# Mutating a minibinder against a DOMON-like protein

The target, a DOMON-like domain-containing protein from a Gammaproteobacteria bacterium: MSTKRTSVDLVAHPTCGDLEAAGAVSVQVTATTQAVNFIYDLRSGVPIKSPGLCGEQTGRFNELWFRTCCELFIRDPLHPGPYLEFNFSPAGDWASYAFDHTLRGMRSHRWPGAVQAPKISQMASDSSRHRLVVEVSIPRVAIAACTQWYPTVVLETMAGVSLWAIWHPIDRPHFHHPDNFLRALEIP

The starting binder, 66 residues long: MRKFKLLSIEKLEDDDGEPYYKVIFFFGNDENDPDDIYTASWESDDEAEVLNSLKGFVRKLRMAED

The predicted pose of the binder on its target:
Amino acid sequence: MSTKRTSVDLVAHPTCGDLEAAGAVSVQVTATTQAVNFIYDLRSGVPIKSPGLCGEQTGRFNELWFRTCCELFIRDPLHPGPYLEFNFSPAGDWASYAFDHTLRGMRSHRWPGAVQAPKISQMASDSSRHRLVVEVSIPRVAIAACTQWYPTVVLETMAGVSLWAIWHPIDRPHFHHPDNFLRALEIP
Amino acid sequence: MRKFKLLSIEKLEDDDGEPYYKVIFFFGNDENDPDDIYTASWESDDEAEVLNSLKGFVRKLRMAED
Repeated sequence: MSTKRTSVDLVAHPTCGDLEAAGAVSVQVTATTQAVNFIYDLRSGVPIKSPGLCGEQTGRFNELWFRTCCELFIRDPLHPGPYLEFNFSPAGDWASYAFDHTLRGMRSHRWPGAVQAPKISQMASDSSRHRLVVEVSIPRVAIAACTQWYPTVVLETMAGVSLWAIWHPIDRPHFHHPDNFLRALEIP
Repeated sequence: MRKFKLLSIEKLEDDDGEPYYKVIFFFGNDENDPDDIYTASWESDDEAEVLNSLKGFVRKLRMAED
């Protein structure tokens, strides 16, 4: 079985760079005929805030802050209007949504009936919480013809929230901006 | 600043019997402009969860303003 690897470094949006301690975010993809694996490697000079393994959260956080979240946008390159968004919590929770085009027609994306849900695992590198590794495995049949992909990360640390992408097409954070796919990658 | 108004929220079931909510809302400057009407849905059995998710989605729309 042949395995190919693609890796990309993300950049923080300039509007939130001063709030982030020296940090680094990268995403690696490997694919087989059965599955596509995404590895999000999050590093920060201050402790990273992440929900626990049980998905614990409070209403106060929902009102005042963005949680650490690994995201993935995919589309069929032959149909560049519609796209899927995946959100992966380090705690193991996930959601996926389908859109007809930029932020329109949003609905929960149902997994095909017999297809396994994404597998999410978290590996912290030490107790200081300065590094967080999130691995996501998605069955290839669930991706189907959506072979263009674009990763993003919301990184919440003790210093605040930063928004990470391959590039930022405009001077405001906008993970759904259609130009993001101009630098999208292909699943190997 | 664009305004928000919830127009409807309806609990439904999909073809597999799973509950979801369909939400129609206004977000924009003119309640009569069909381009300012959004439809969205969430798989959930919990209306409060859906309303919370809607607030997050509206915040995402507001951040995307040109």

The binder's third strand pairs with the target's backbone at M106 and S108, between target R104 and R110. Its helix lies against target F99, L103 and M106 and reaches toward E85, R172 and H174. All structures here are computed models, and every binding outcome is a prediction drawn from them.

Each step mutates the best design so far and is compared with it.

## Step 1: A64R

Binder A64, late in the helix, rests against target H174. Does A64R make the binder stickier?

No, it is predicted to be less sticky, and the mutation is dropped. No reliable complex emerges. Arginine may be too long for a spot that alanine fits.

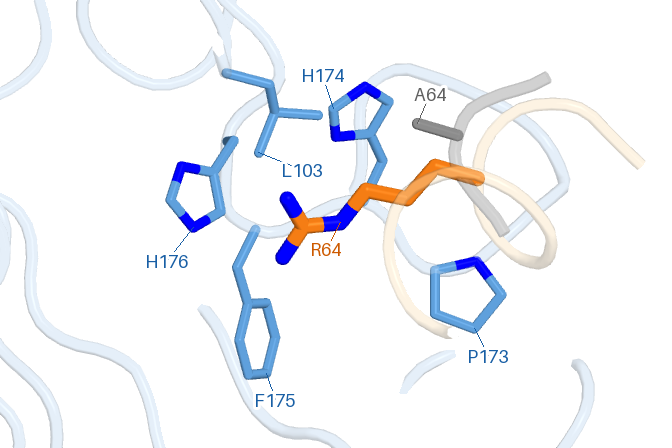
A64R, overlaid on the earlier pose near target P173 and H174, with the old side chain gray, the new one orange and target residues blue. Throughout, dashed lines are the polar contacts of just the one model drawn; only those that persist from model to model count as bonds in the text.

## Step 2: W42H and K60S

Binder W42, on the third strand, leans on target M106, while helix residue K60 forms a salt bridge with target E85. Could W42H with K60S boost predicted affinity?

No, the pair is predicted to reduce binding sharply and is discarded. The binder's placement becomes uncertain. Histidine offers less nonpolar surface and serine has no charge, so either could be responsible.

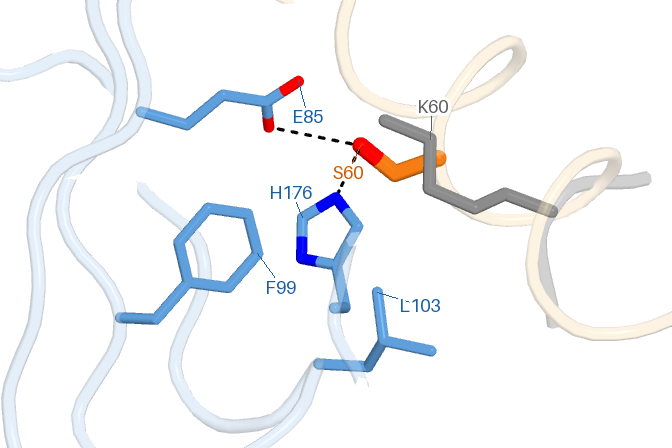
K60S beside target E85 and H176.

## Step 3: E43D and L61K

On the third strand, binder E43 hydrogen-bonds through its backbone to target S108 and forms a salt bridge with target R110. Helix residue L61 touches target L103. What is the verdict on E43D with L61K: tighter, looser or the same?

Much looser, by prediction, so neither stays. The model cannot settle on a pose. Aspartate shortens the acid's reach, and lysine brings charge to a hydrophobic contact, but their effects cannot be separated.

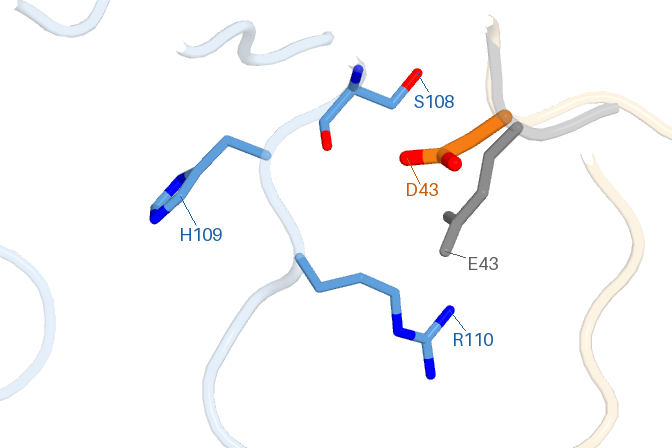
E43D, superimposed on the earlier pose, with target S108 and R110.

## Step 4: A40L and L61K

Binder A40, on the third strand, sits against target M106, and L61 meets target L103. Do A40L and L61K make the binder stickier?

No, it is expected to be far less sticky, and both are set aside. Docking is again uncertain. L61K appears in both this setback and the last, which makes it a suspect, though leucine could also crowd position 40.

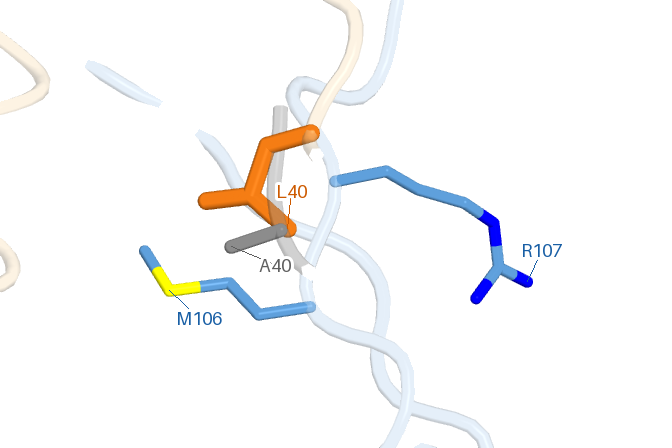
A40L next to target M106 and R107.

## Step 5: E18D

Binder E18, on the second strand, lies against target R110. Could E18D raise the computed affinity?

No, binding is predicted to stay about level, so the starting design stands. The shorter D18 only grazes R110, suggesting that this contact contributes little.

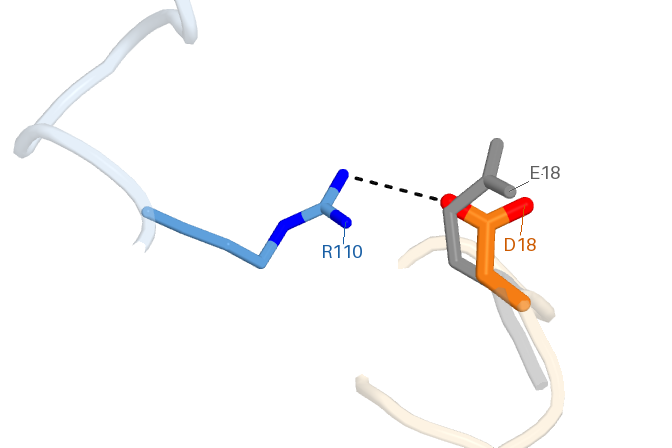
E18D and target R110.

## Step 6: D14A and Y38A

Binder D14, on the first strand, forms a salt bridge with target R110. Y38, on the third, lies along target R104 and hydrogen-bonds to it. Is predicted binding tighter, looser or the same with D14A and Y38A?

Far looser in the prediction, and the pair is rejected. No dependable pose is found. Alanine can supply neither the charge nor the ring and hydroxyl, so the hold on either arginine may matter.

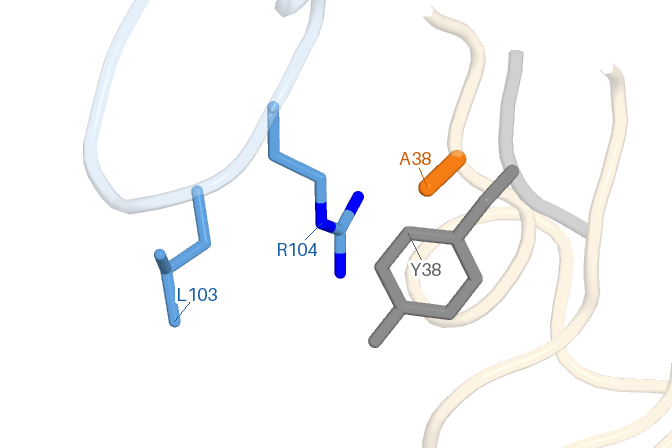
Y38A near target L103 and R104.

## Step 7: F57I and K60L

In the binder's helix, F57 nestles among target F99, L103 and M106, and K60 pairs with target E85. Do F57I and K60L give a stickier binder?

No, a much less sticky one is predicted, and neither is kept. The modeled complex is unreliable. Isoleucine may fill the hydrophobic patch poorly, while leucine cannot offset the charge of E85.

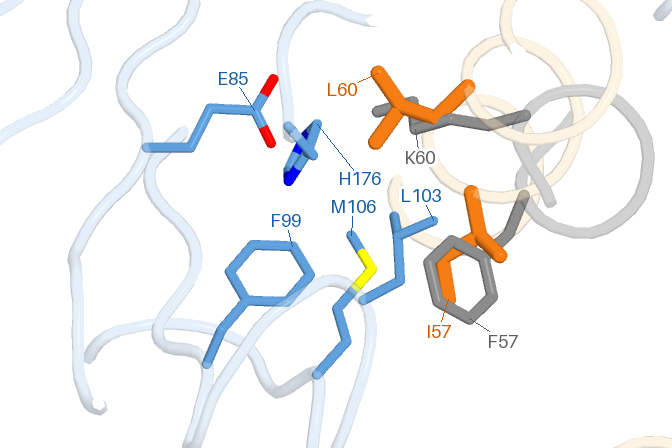
K60L and F57I among target E85, F99, L103 and M106.

## Step 8: A40D and F57M

Binder A40 and F57 both touch target M106, with F57 also reaching F99 and L103. Might A40D with F57M strengthen predicted binding?

No, binding is expected to fall steeply, so both are dropped. The binder has no clear placement. A charge beside methionine could be costly, as could trading a rigid ring for a flexible chain.

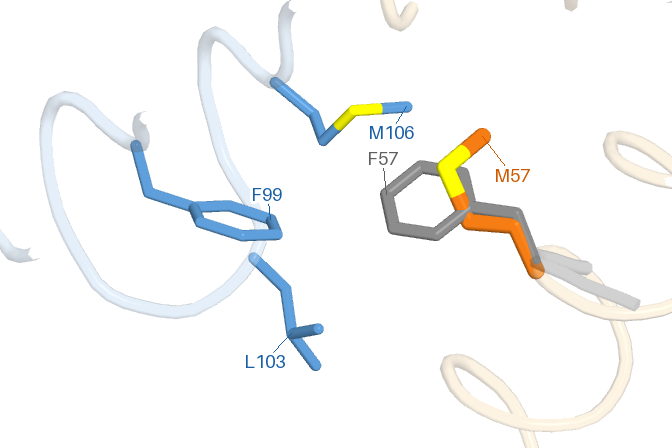
F57M, laid over the earlier pose, facing target F99, L103 and M106.

## Step 9: S41F and D66N

Binder S41 makes the third strand's backbone hydrogen bonds with target M106 and S108. The terminal D66 forms a salt bridge with target R172. Do S41F and D66N leave modeled binding tighter, looser or the same?

Looser, as computed, and the starting design remains. The pose is too uncertain to read. A bulky ring might disturb strand pairing, or neutralizing the side chain at 66 might weaken the hold on R172.

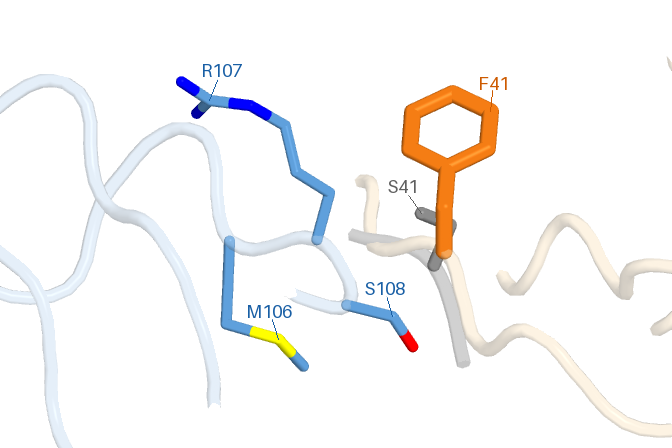
S41F alongside target M106, R107 and S108.

## Step 10: L61F

Binder L61 rests on target L103 from the helix. Does L61F make the binder stickier?

Yes, it is predicted to be stickier and becomes the best design so far. F61 meets the same L103, so no new partner explains the gain. The broader ring probably covers that nonpolar side chain more fully.

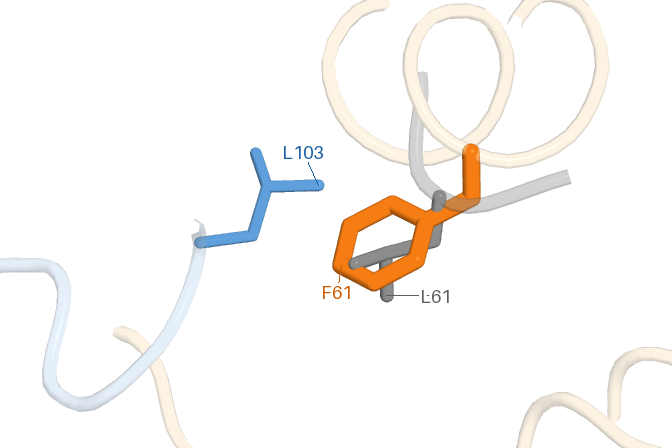
L61F against target L103.

## Step 11: N52H and A64Q

In the helix, binder N52 touches the target's own F61, and binder A64 touches target H174. Could N52H with A64Q improve the expected affinity?

No, they are predicted to cut binding heavily and are not kept. No trustworthy pose results. As in step 1, a longer side chain at 64 may not fit, though N52H could share the blame.

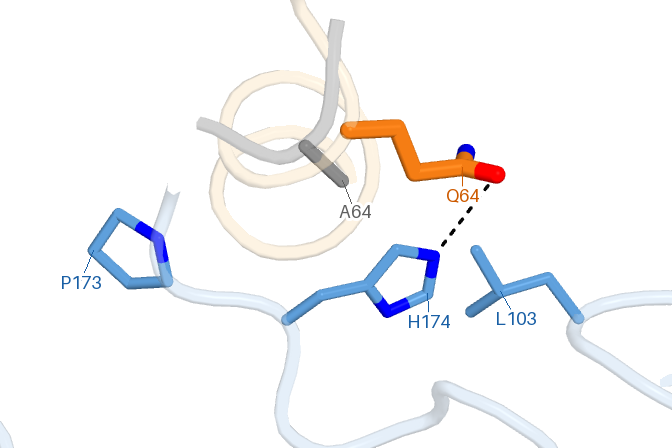
A64Q near target P173 and H174.

## Step 12: S41E

In the best design so far, binder S41 pairs its backbone with target M106. What is the call on S41E: tighter, looser or the same?

Much looser, the model predicts, so serine stays. E41 keeps that pairing, adds a backbone hydrogen bond with target S108 and touches target R107, while binder K60 loses a hydrogen bond to target H176. The local contacts do not explain the drop. A larger residue here may subtly shift the binder.

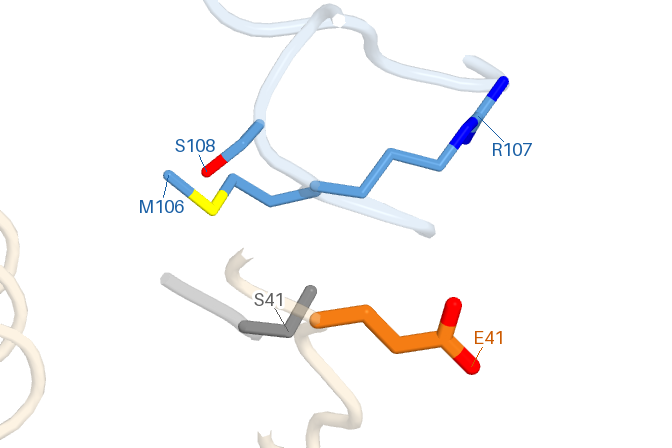
S41E with target M106, R107 and S108.

## Step 13: D16E and E49L

Binder D16, in a loop, now only brushes target R110, and helix residue E49 has no lasting contact with the target. Do D16E and E49L make the binder stickier?

No, it is modeled as far less sticky, and both are discarded. The binding pose is unresolved. Such marginal original contacts offer no explanation for so large a loss.

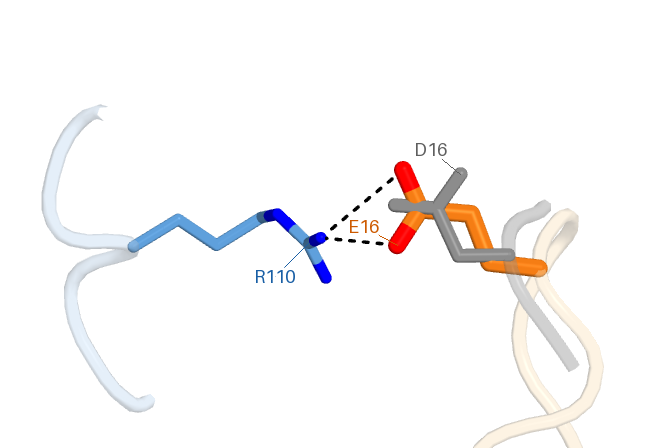
D16E near target R110.

## Step 14: D35E and E43L

Binder D35, in a loop, makes a backbone hydrogen bond to target R104. E43 now rests on target S108 and hydrogen-bonds to it through the backbone. Could D35E with E43L boost predicted affinity?

Yes, they are expected to boost binding, and both are carried forward with L61F. E35 keeps its backbone bond and adds a salt bridge with R104, plausibly through its longer reach. L43 preserves the S108 contacts, and binder N52 now touches and hydrogen-bonds to target E63. Neither mutation can be credited alone.

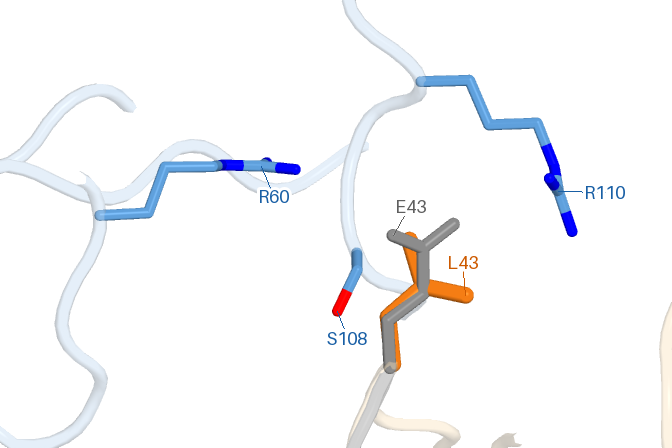
E43L with target R60, S108 and R110.

## Step 15: S41H and F61V

Binder S41 pairs with the target backbone at M106 and S108, and binder F61 covers target L103. Is computed binding tighter, looser or the same after S41H and F61V?

It is expected to be far looser, so neither is adopted. The model finds no convincing arrangement. Valine may be too small to cover L103, and histidine enlarges position 41, as the earlier replacements there did.

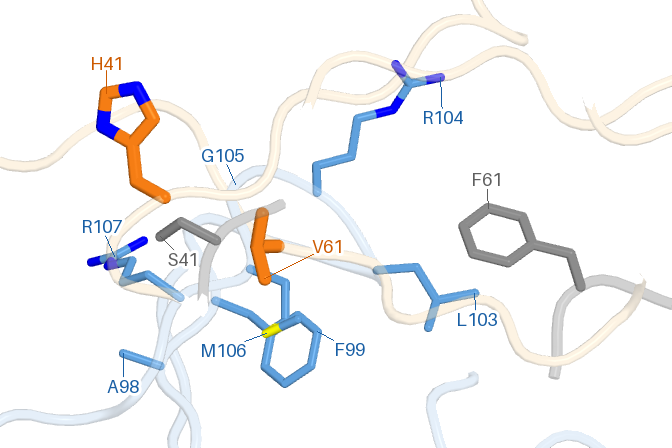
S41H and F61V, overlaid on the earlier pose, near target L103, M106 and R107.

## Step 16: D36N and E65Y

Binder D36, in a loop, has no steady partner on the target. E65, at the helix's end, makes a backbone hydrogen bond to target R172. Do D36N and E65Y make the binder stickier?

Yes, stickier by prediction, and both are kept. N36 still makes no steady contact, while Y65 lies against target L103 and H174 and hydrogen-bonds to H174. Tyrosine's ring and hydroxyl suit this partly nonpolar, partly polar surface, though D36N may also contribute.

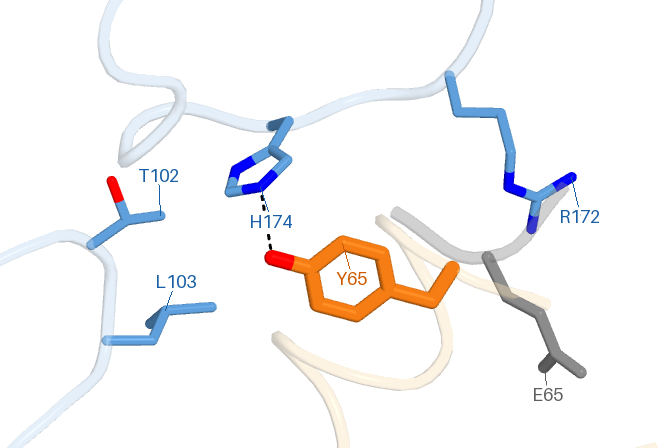
E65Y beside target L103, R172 and H174.

## What this target wants

The best design overall combines D35E, D36N, E43L, L61F and E65Y: MRKFKLLSIEKLEDDDGEPYYKVIFFFGNDENDPENIYTASWLSDDEAEVLNSLKGFVRKFRMAYD

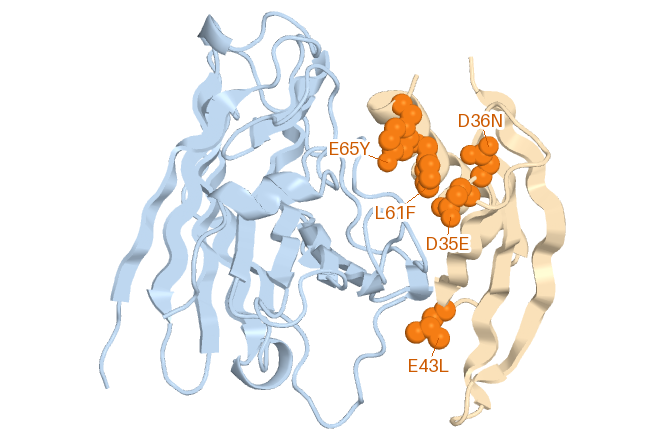
The final complex, with the target pale blue, the binder pale orange and the mutated side chains as orange spheres.

This design is predicted to bind far better than the start, with a confidently modeled interface.

The predictions favor aromatic side chains at binder positions 57, 61 and 65, gathered around target L103, with F57 also covering target F99 and M106. Only the gain at 61 is shown by a single mutation. They also favor a strand that pairs with target M106 and S108, with small residues at 40 and 41, tryptophan at 42 and room for leucine at 43.

Around that core, the favored design matches charges: binder E35 with target R104, binder D14 with target R110, and binder K60 with target E85. Binder Y38 also holds R104, and alanine at 64 fits against target H174.

The predictions argue most directly against glutamate at binder position 41 and arginine at 64. With less certainty, because the mutations come in pairs, they disfavor other large residues at those positions, charge at 40 or 61, shrinking the aromatic side chains, and removing the lysine at 60.